A valine set in a glycine-rich loop is the most distinctive residue of this site on the DUF2846 domain-containing protein from Vibrio. The loop around it offers mostly backbone, while the neighbouring strands present both hydrophobic and charged side chains.

Target sequence: MKNALTITILSILLTGCASTPVSNRDAKPSSKVISDEFSKKIAGYASLIVKRDSGFSGSACSSRIYLNGVAVVDLDTGEYYKAYLQPGDYVISAKPNGVCGGGLYETTIRASENQSLTYRIGYGSNGDYFIVPTAF

Starting minibinder: NKYLKIQLKNLSYLRYFLEEFIKKNPDGGENTKIAKKILKIVYELEEEVTVKLIKEAAKELHQ

Computed backbone of the complex, before any changes:
Amino acid sequence: MKNALTITILSILLTGCASTPVSNRDAKPSSKVISDEFSKKIAGYASLIVKRDSGFSGSACSSRIYLNGVAVVDLDTGEYYKAYLQPGDYVISAKPNGVCGGGLYETTIRASENQSLTYRIGYGSNGDYFIVPTAF
Amino acid sequence: NKYLKIQLKNLSYLRYFLEEFIKKNPDGGENTKIAKKILKIVYELEEEVTVKLIKEAAKELHQ
């Protein structure tokens, strides 16, 4: 009984390499902020949260986030970056650093006045980065 | 820009290879020292191409 449960728990841990979304409540702020260009809260600006999924996938590497080509943060798993965006269109991009494979992934966002935007990044099952909007 | 995307892919692959080599050969002597020197240059070039690609995309978005 105990040995079978121990083996099962260990097996789950060994197979749990995929990334897992992190709630806004559980995500931790990044200590690796590169630029403060988007850090000032201004009336009418949209707010943006970019979260990095938790899990083993890519855990040896940070993810560098860019807004319109400005590197803003290196995110570790389970971390978030918060920005305040003047209304307008932005290219948001992510790229792995360090020993991790994968390429640049990018998408466009439209920031509307007083909008709250939440995105998450992570690794897919094929090892590619992704950036997608998320509700939480 | 197809050529910048190919450049970025190649630079990212080289970064990955050099990082793996250094990780697996921490006491590799001169070869590890050389890999570390090359890696610094590769990081700088990779970032340059990355930013250029993103700024091209942002310019197109805003036109």

All structures here are modelled, so every effect on binding is a prediction rather than a measurement. Residues numbered up to 63 belong to the binder, and higher numbers to the target. At the start, binder helix 1 meets the target loop at G98, V99 and C100, and helix 2 lies across the strands carrying Y66, V91 and K95. Each variant is made from, and compared with, the best design so far, called the incumbent, and its mutations are kept only if it takes over that role.

## Variant 1: E46D

Binder E46, on helix 2, rests against target K95 and forms a salt bridge with it. Shortened to aspartate, it gives a design that underperforms in silico. The bridge survives and T50 gains a hydrogen bond to K95, but position 46 no longer packs on the lysine, and Y16, Y43 and I54 lose contacts. Glutamate's reach seems to matter beyond its charge.

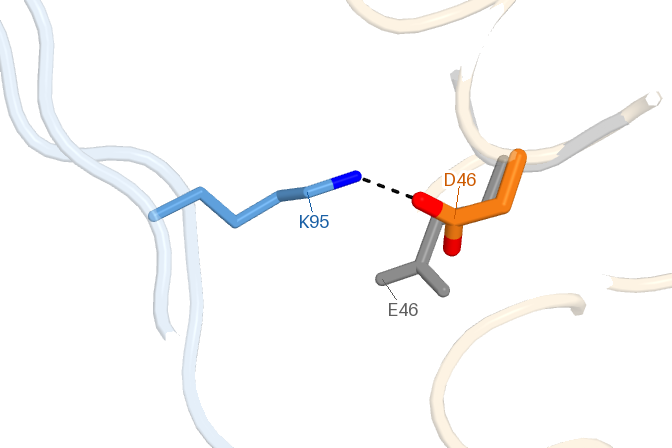
E46D beside target K95, with the old side chain gray, the new one orange and the target blue. Only one of the repeated predictions is pictured each time, with dashes for its possible hydrogen bonds; a bond that most other predictions lack is treated as absent in the text.

## Variant 2: Y16R

Y16R replaces a helix 1 tyrosine lying against target V99 and C100. The modelled interface improves, and this variant becomes the incumbent. R16 keeps both contacts and extends to G101, while R15 now leans on N97. A long, flexible side chain probably follows the loop better than a rigid ring.

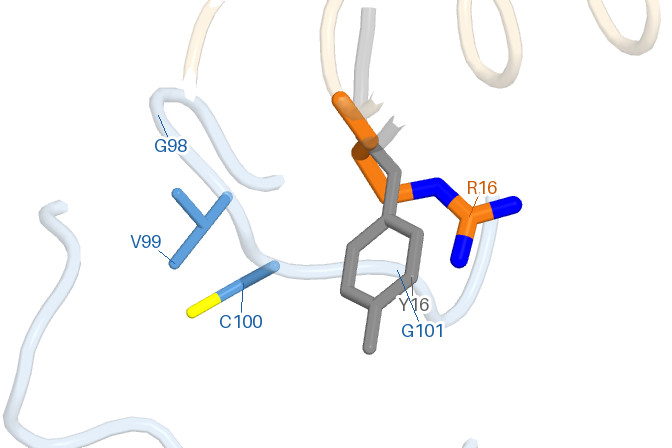
Y16R with target G98, V99, C100 and G101.

## Variant 3: R15K+F17L

Binder R15 touches target N97 and hydrogen-bonds to the backbone of G98 and C100, whereas F17 has no lasting target contact. The pair of mutations is predicted to diminish binding greatly. K15 only grazes G98, and R16 and E20 both lose V99. Lysine keeps the charge but probably cannot reproduce arginine's spread of hydrogen bonds, although F17L may contribute.

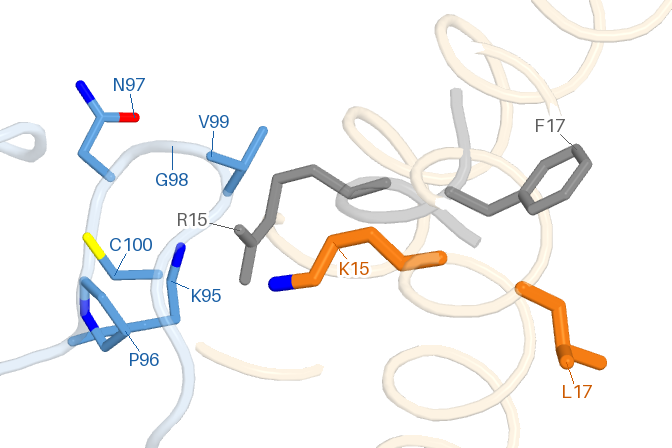
R15K+F17L with target residues K95 to C100.

## Variant 4: S12T+E19S+A58V

Binder S12 has no regular partner, E19 lies against target G98 and V99, and A58 meets N68. The variant performs about as well in silico as the incumbent, which stays. T12 brushes G102, S19 keeps the loop contacts and V58 adds V91. R15 and K55 gain backbone hydrogen bonds, but E20 loses V99 and I54 loses V91, so the effects may cancel.

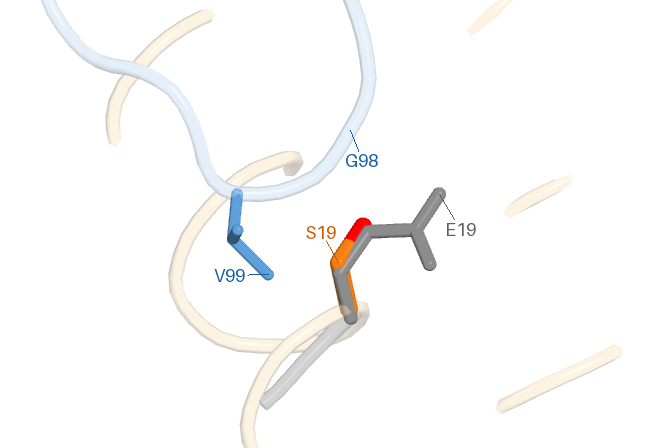
E19S with target G98 and V99.

## Variant 5: R15H+E47F+L53M

Alongside the loop-binding R15, these mutations replace E47, which forms a salt bridge with target R64 and a hydrogen bond with Y66, and L53, which skims L104. The variant underperforms badly in silico and cannot be placed reliably on the target. Removing polar anchors from both helices is a plausible cause.

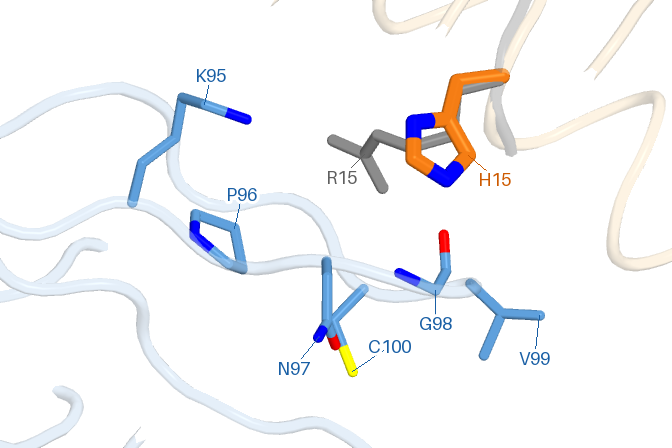
R15H overlaid on the incumbent's pose, with target K95 to C100.

## Variant 6: I54N

Binder I54 sits among target Y66, N68, G69, V91, S93 and L104. With asparagine there, the modelled interface deteriorates severely, leaving no dependable pose. Since this mutation comes alone, the loss belongs to position 54. A polar amide probably cannot replace isoleucine's hydrocarbon against this largely nonpolar patch.

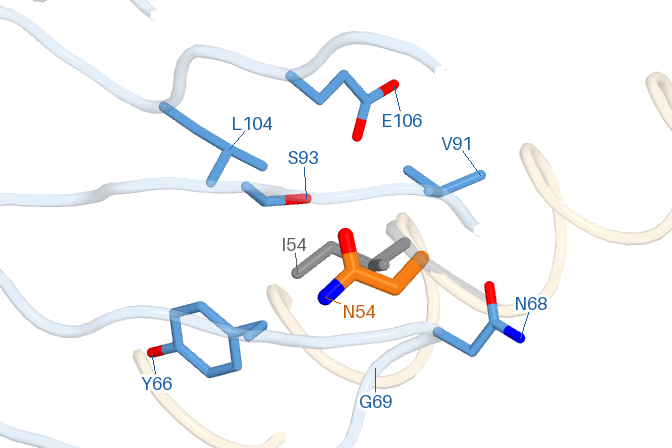
I54N overlaid on the incumbent's pose, with target Y66, N68, V91, S93 and L104.

## Variant 7: E20P+E46I

Two binder glutamates change: E20, which touches target V99, and E46, the partner of K95. Predicted binding diminishes sharply, and the binder's placement becomes uncertain. Proline may distort helix 1, and isoleucine cannot form the salt bridge, but the two effects are not separable.

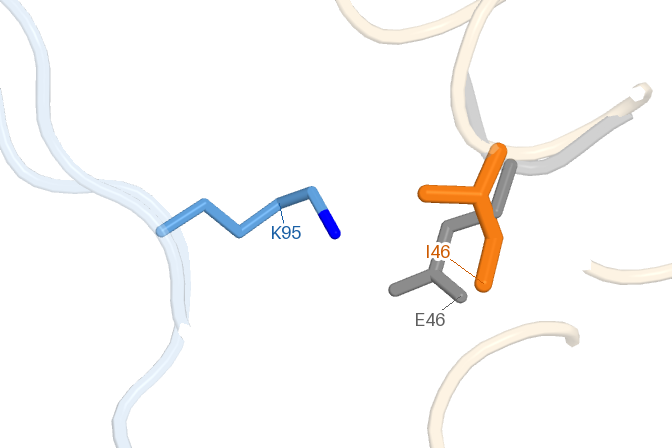
E46I overlaid on the incumbent's pose, beside target K95.

## Variant 8: R15W+Y43L+K55E

Binder R15 and Y43 both hydrogen-bond to the backbone of target G98, and K55 rests on G69. This combination underperforms by a wide margin in silico, with no trustworthy contacts to inspect. Leucine has no hydroxyl and tryptophan has fewer donors than arginine, so a weakened hold on the loop is a likely reason.

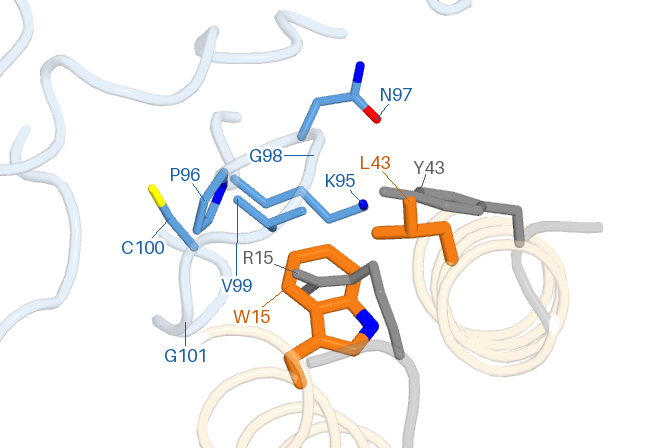
R15W+Y43L with target residues K95 to G101.

## Variant 9: N10T+E20M+A57S

Binder N10 makes no consistent contact, E20 meets target V99, and A57 only just reaches V91 and E106. Together the mutations are predicted to boost binding, and all three are carried forward. S57 hydrogen-bonds to E106, M20 lies on V99, and T10 remains uninvolved. Either the new hydroxyl or the more hydrophobic partner for the valine could account for the gain.

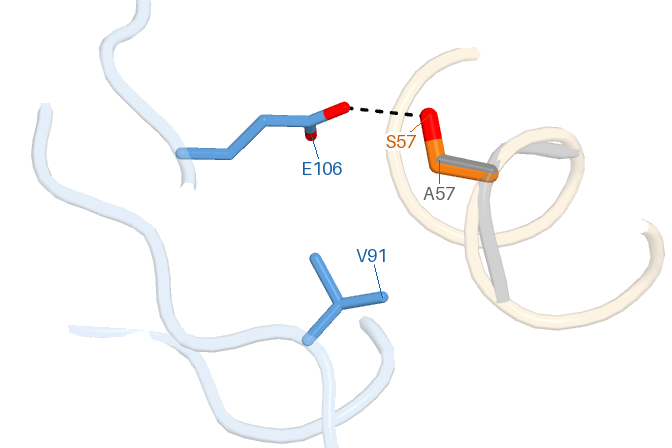
A57S with target V91 and E106.

## Variant 10: R16L+S57W+H62Y

In the new incumbent, R16 hydrogen-bonds to the backbone of target V99, S57 to E106, and H62 to the backbone of D89. The modelled interface deteriorates greatly on replacing them. L16 still covers the loop, W57 spreads over V91 and E106 to T108, and Y62 keeps its backbone bond, but the bonds from positions 16 and 57 vanish. Added bulk apparently does not compensate, and it may displace A58 and L61, which each lose a contact.

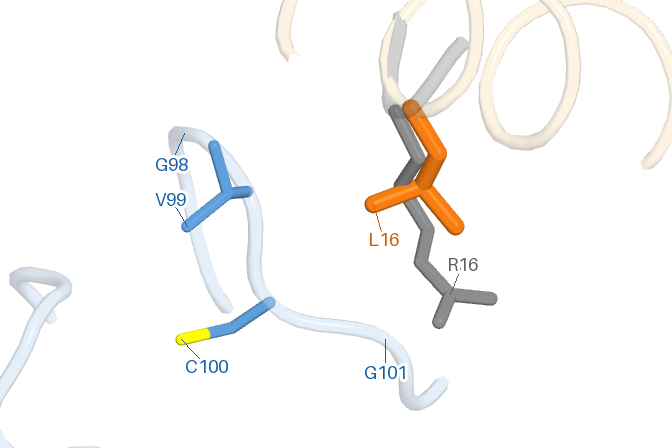
R16L with target G98, V99, C100 and G101.

## Variant 11: R15T+I54Q

Binder R15 now bonds to the backbone of target N97, G98 and C100, while I54 occupies the patch around Y66 and L104. Mutating both is predicted to diminish binding severely, and no reliable pose emerges. Threonine is probably too short to span the loop, and glutamine, like asparagine earlier, brings an amide into a hydrophobic site.

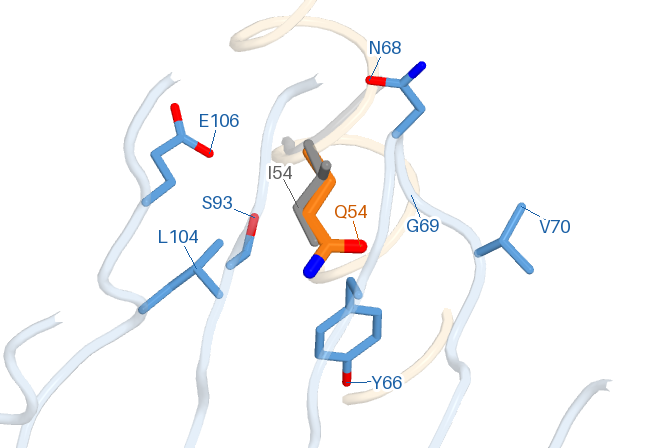
I54Q overlaid on the incumbent's pose, with target Y66, N68, G69, S93 and L104.

## Variant 12: E19D+L53Y+I54V

Binder E19 touches target G98 and V99, L53 scarcely reaches L104, and I54 fills the adjacent patch. The variant heavily underperforms in silico, and its position on the target is unresolved. Valine may underfill the patch or tyrosine may crowd it, and an effect of aspartate at the loop cannot be excluded.

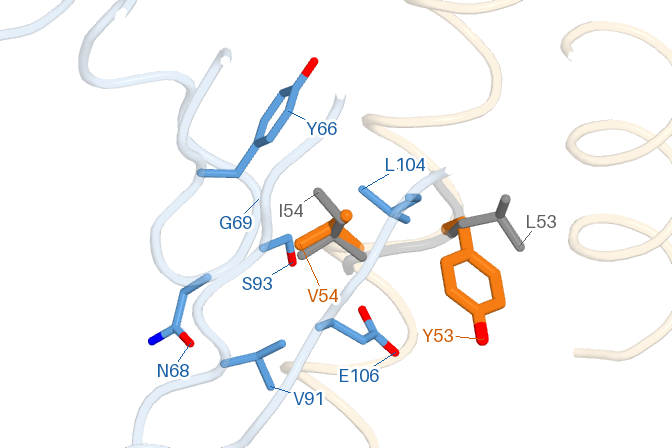
L53Y+I54V with target Y66, V91, S93, L104 and E106.

## Variant 13: M20I+E46Q+E47A

Binder M20 lies on target V99, while E46 and E47 pair with K95 and R64, respectively. With all three replaced, the modelled interface deteriorates drastically and no convincing arrangement remains. Neutralising both acids that face these basic residues is the likeliest explanation, though the branched isoleucine may also fit poorly.

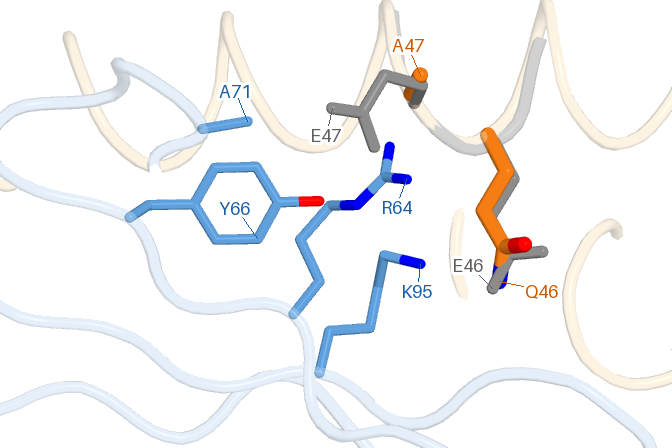
E46Q+E47A overlaid on the incumbent's pose, with target R64, Y66, A71 and K95.

## Variant 14: E19S+A58V

Two mutations from variant 4 return without S12T, replacing E19, which lies against target G98 and V99, and A58, which meets N68. This design outperforms the incumbent in silico and succeeds it. S19 adds a hydrogen bond to the G98 backbone, V58 reaches V91, and K55 bonds to the N68 backbone. A short hydroxyl and a larger nonpolar group plausibly tighten the fit. The earlier neutral result could reflect either S12T or the absence of N10T+E20M+A57S.

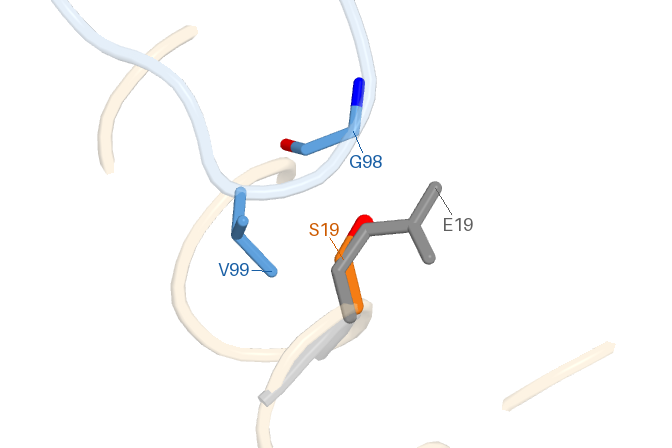
E19S beside target G98 and V99.

## Variant 15: Y43F

Y43F removes only the hydroxyl of a binder tyrosine that hydrogen-bonds to the backbone of target G98. The mutation is predicted to diminish binding. F43 merely brushes R64 and N97, R15 loses its bond to N97, and L8 leaves L104, although E47 gains a salt bridge with K95. The hydroxyl appears to help hold the loop in register.

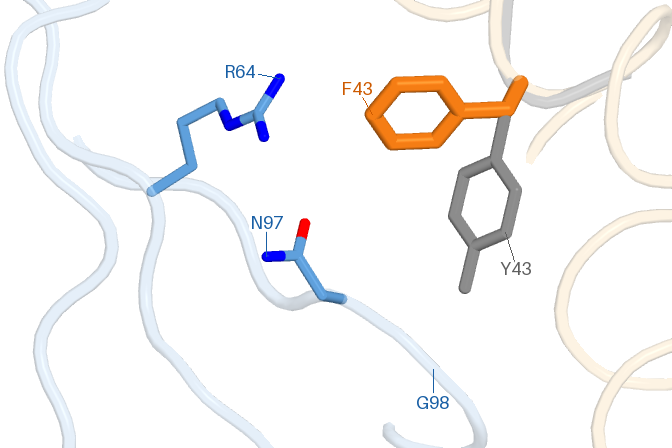
Y43F with target R64, N97 and G98.

## Variant 16: R15E+S19N+V58A

Binder R15 and S19 both hydrogen-bond to the target loop, and V58 touches N68 and V91. In silico, the variant underperforms greatly. E15 bonds only to G98, N19 retains only V99, A58 gives up V91, and R16 loses its hold on V99. Removing the positive charge near target K95 apparently cannot offset the thinner network of backbone bonds.

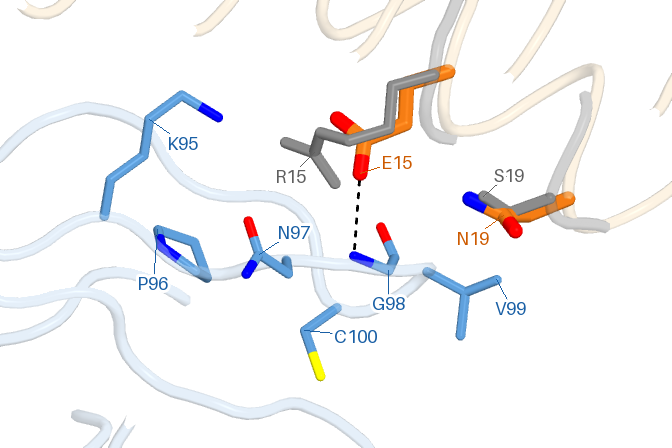
R15E+S19N with target residues K95 to C100.

## Variant 17: R16G+E47S+K55M

Binder R16 covers target V99 to G101, E47 engages R64 and Y66, and K55 bonds to the N68 backbone. A large drop in predicted binding follows these mutations, and the pose is too uncertain to read. Each could remove a polar contact, and glycine may also loosen helix 1.

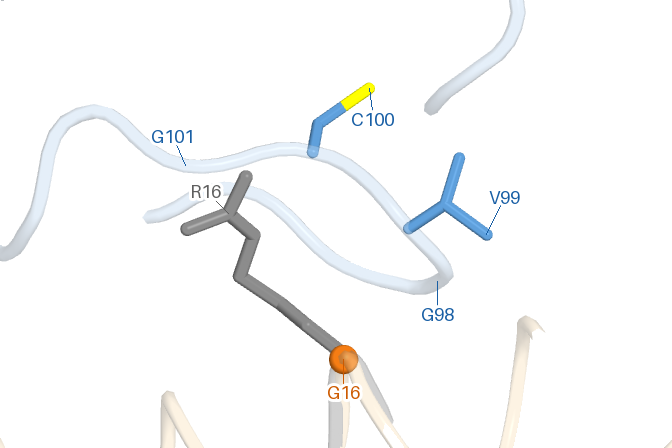
R16G overlaid on the incumbent's pose, with target G98 to G101.

## Variant 18: R15M+E46P+K55F

These mutations replace binder R15 at the loop, E46 at target K95 and K55 at N68. The modelled interface deteriorates sharply, with no credible docking. None of the new side chains can supply the old polar interactions, and proline may additionally bend helix 2.

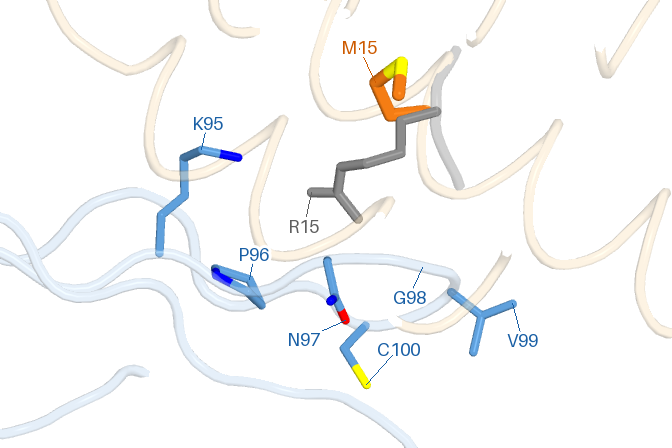
R15M overlaid on the incumbent's pose, with target K95 to C100.

## Variant 19: R15F

Here binder R15, with its bonds to the backbone of target N97, G98 and C100, changes alone. The variant underperforms in silico, and the incumbent stands. F15 settles against G98 and V99 and Y43 gains a bond to N97, but R16, S19 and M20 each lose a loop contact. Aromatic packing seems to replace arginine only in part. The loss is milder than in the combined variants at this position, so their failures cannot be assigned to losing arginine alone.

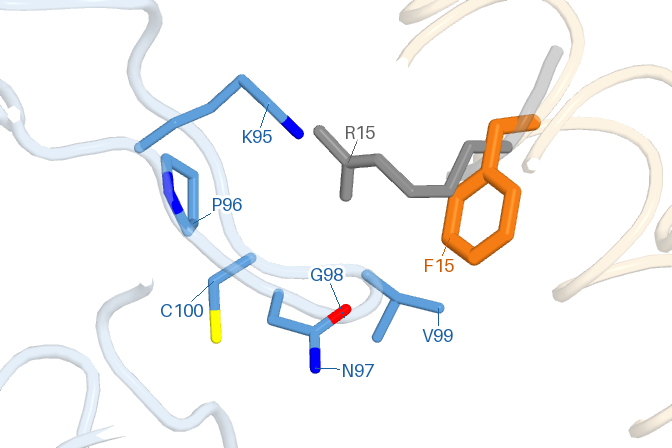
R15F with target residues K95 to C100.

## What the predictions favor

The best design is variant 14, which carries N10T+Y16R+E19S+E20M+A57S+A58V. It far outperforms the starting design in silico, and its interface is predicted with confidence.

Final sequence: NKYLKIQLKTLSYLRRFLSMFIKKNPDGGENTKIAKKILKIVYELEEEVTVKLIKESVKELHQ

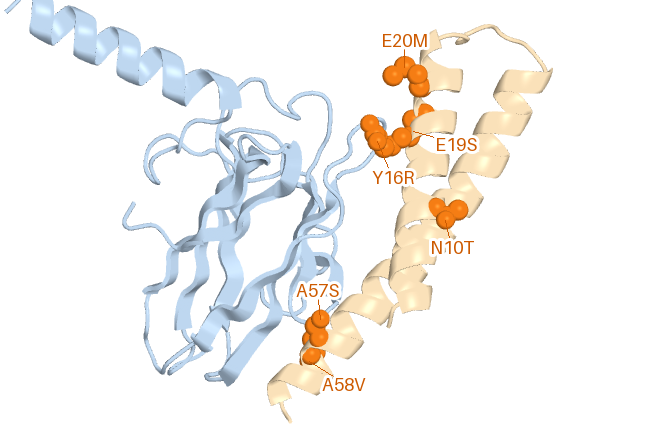
The final complex, with the target pale blue, the binder pale orange and the side chains that differ from the start as orange spheres.

At the target loop from N97 to G101, the predictions favor side chains that hydrogen-bond to backbone. Single mutations support arginine at binder positions 15 and 16 and tyrosine at 43. Serine at 19 and methionine at 20 also fit beside V99, though their support comes only from combinations.

Across the strands, the models favor a hydrophobic centre with polar partners on either side. Binder I54 occupies the patch around target Y66 and L104, flanked by T50, V58 and L61. Glutamates at 46 and 47 meet K95 and R64, and serine at 57 meets E106, with only I54 and E46 tested in isolation. The changes to avoid are a polar residue at 54, a shorter acid at 46, and loss of arginine at 15 or the hydroxyl at 43. Combined variants also argue, less directly, against neutralising E46 and E47, placing a bulky ring at 57, or putting proline or glycine within the helices.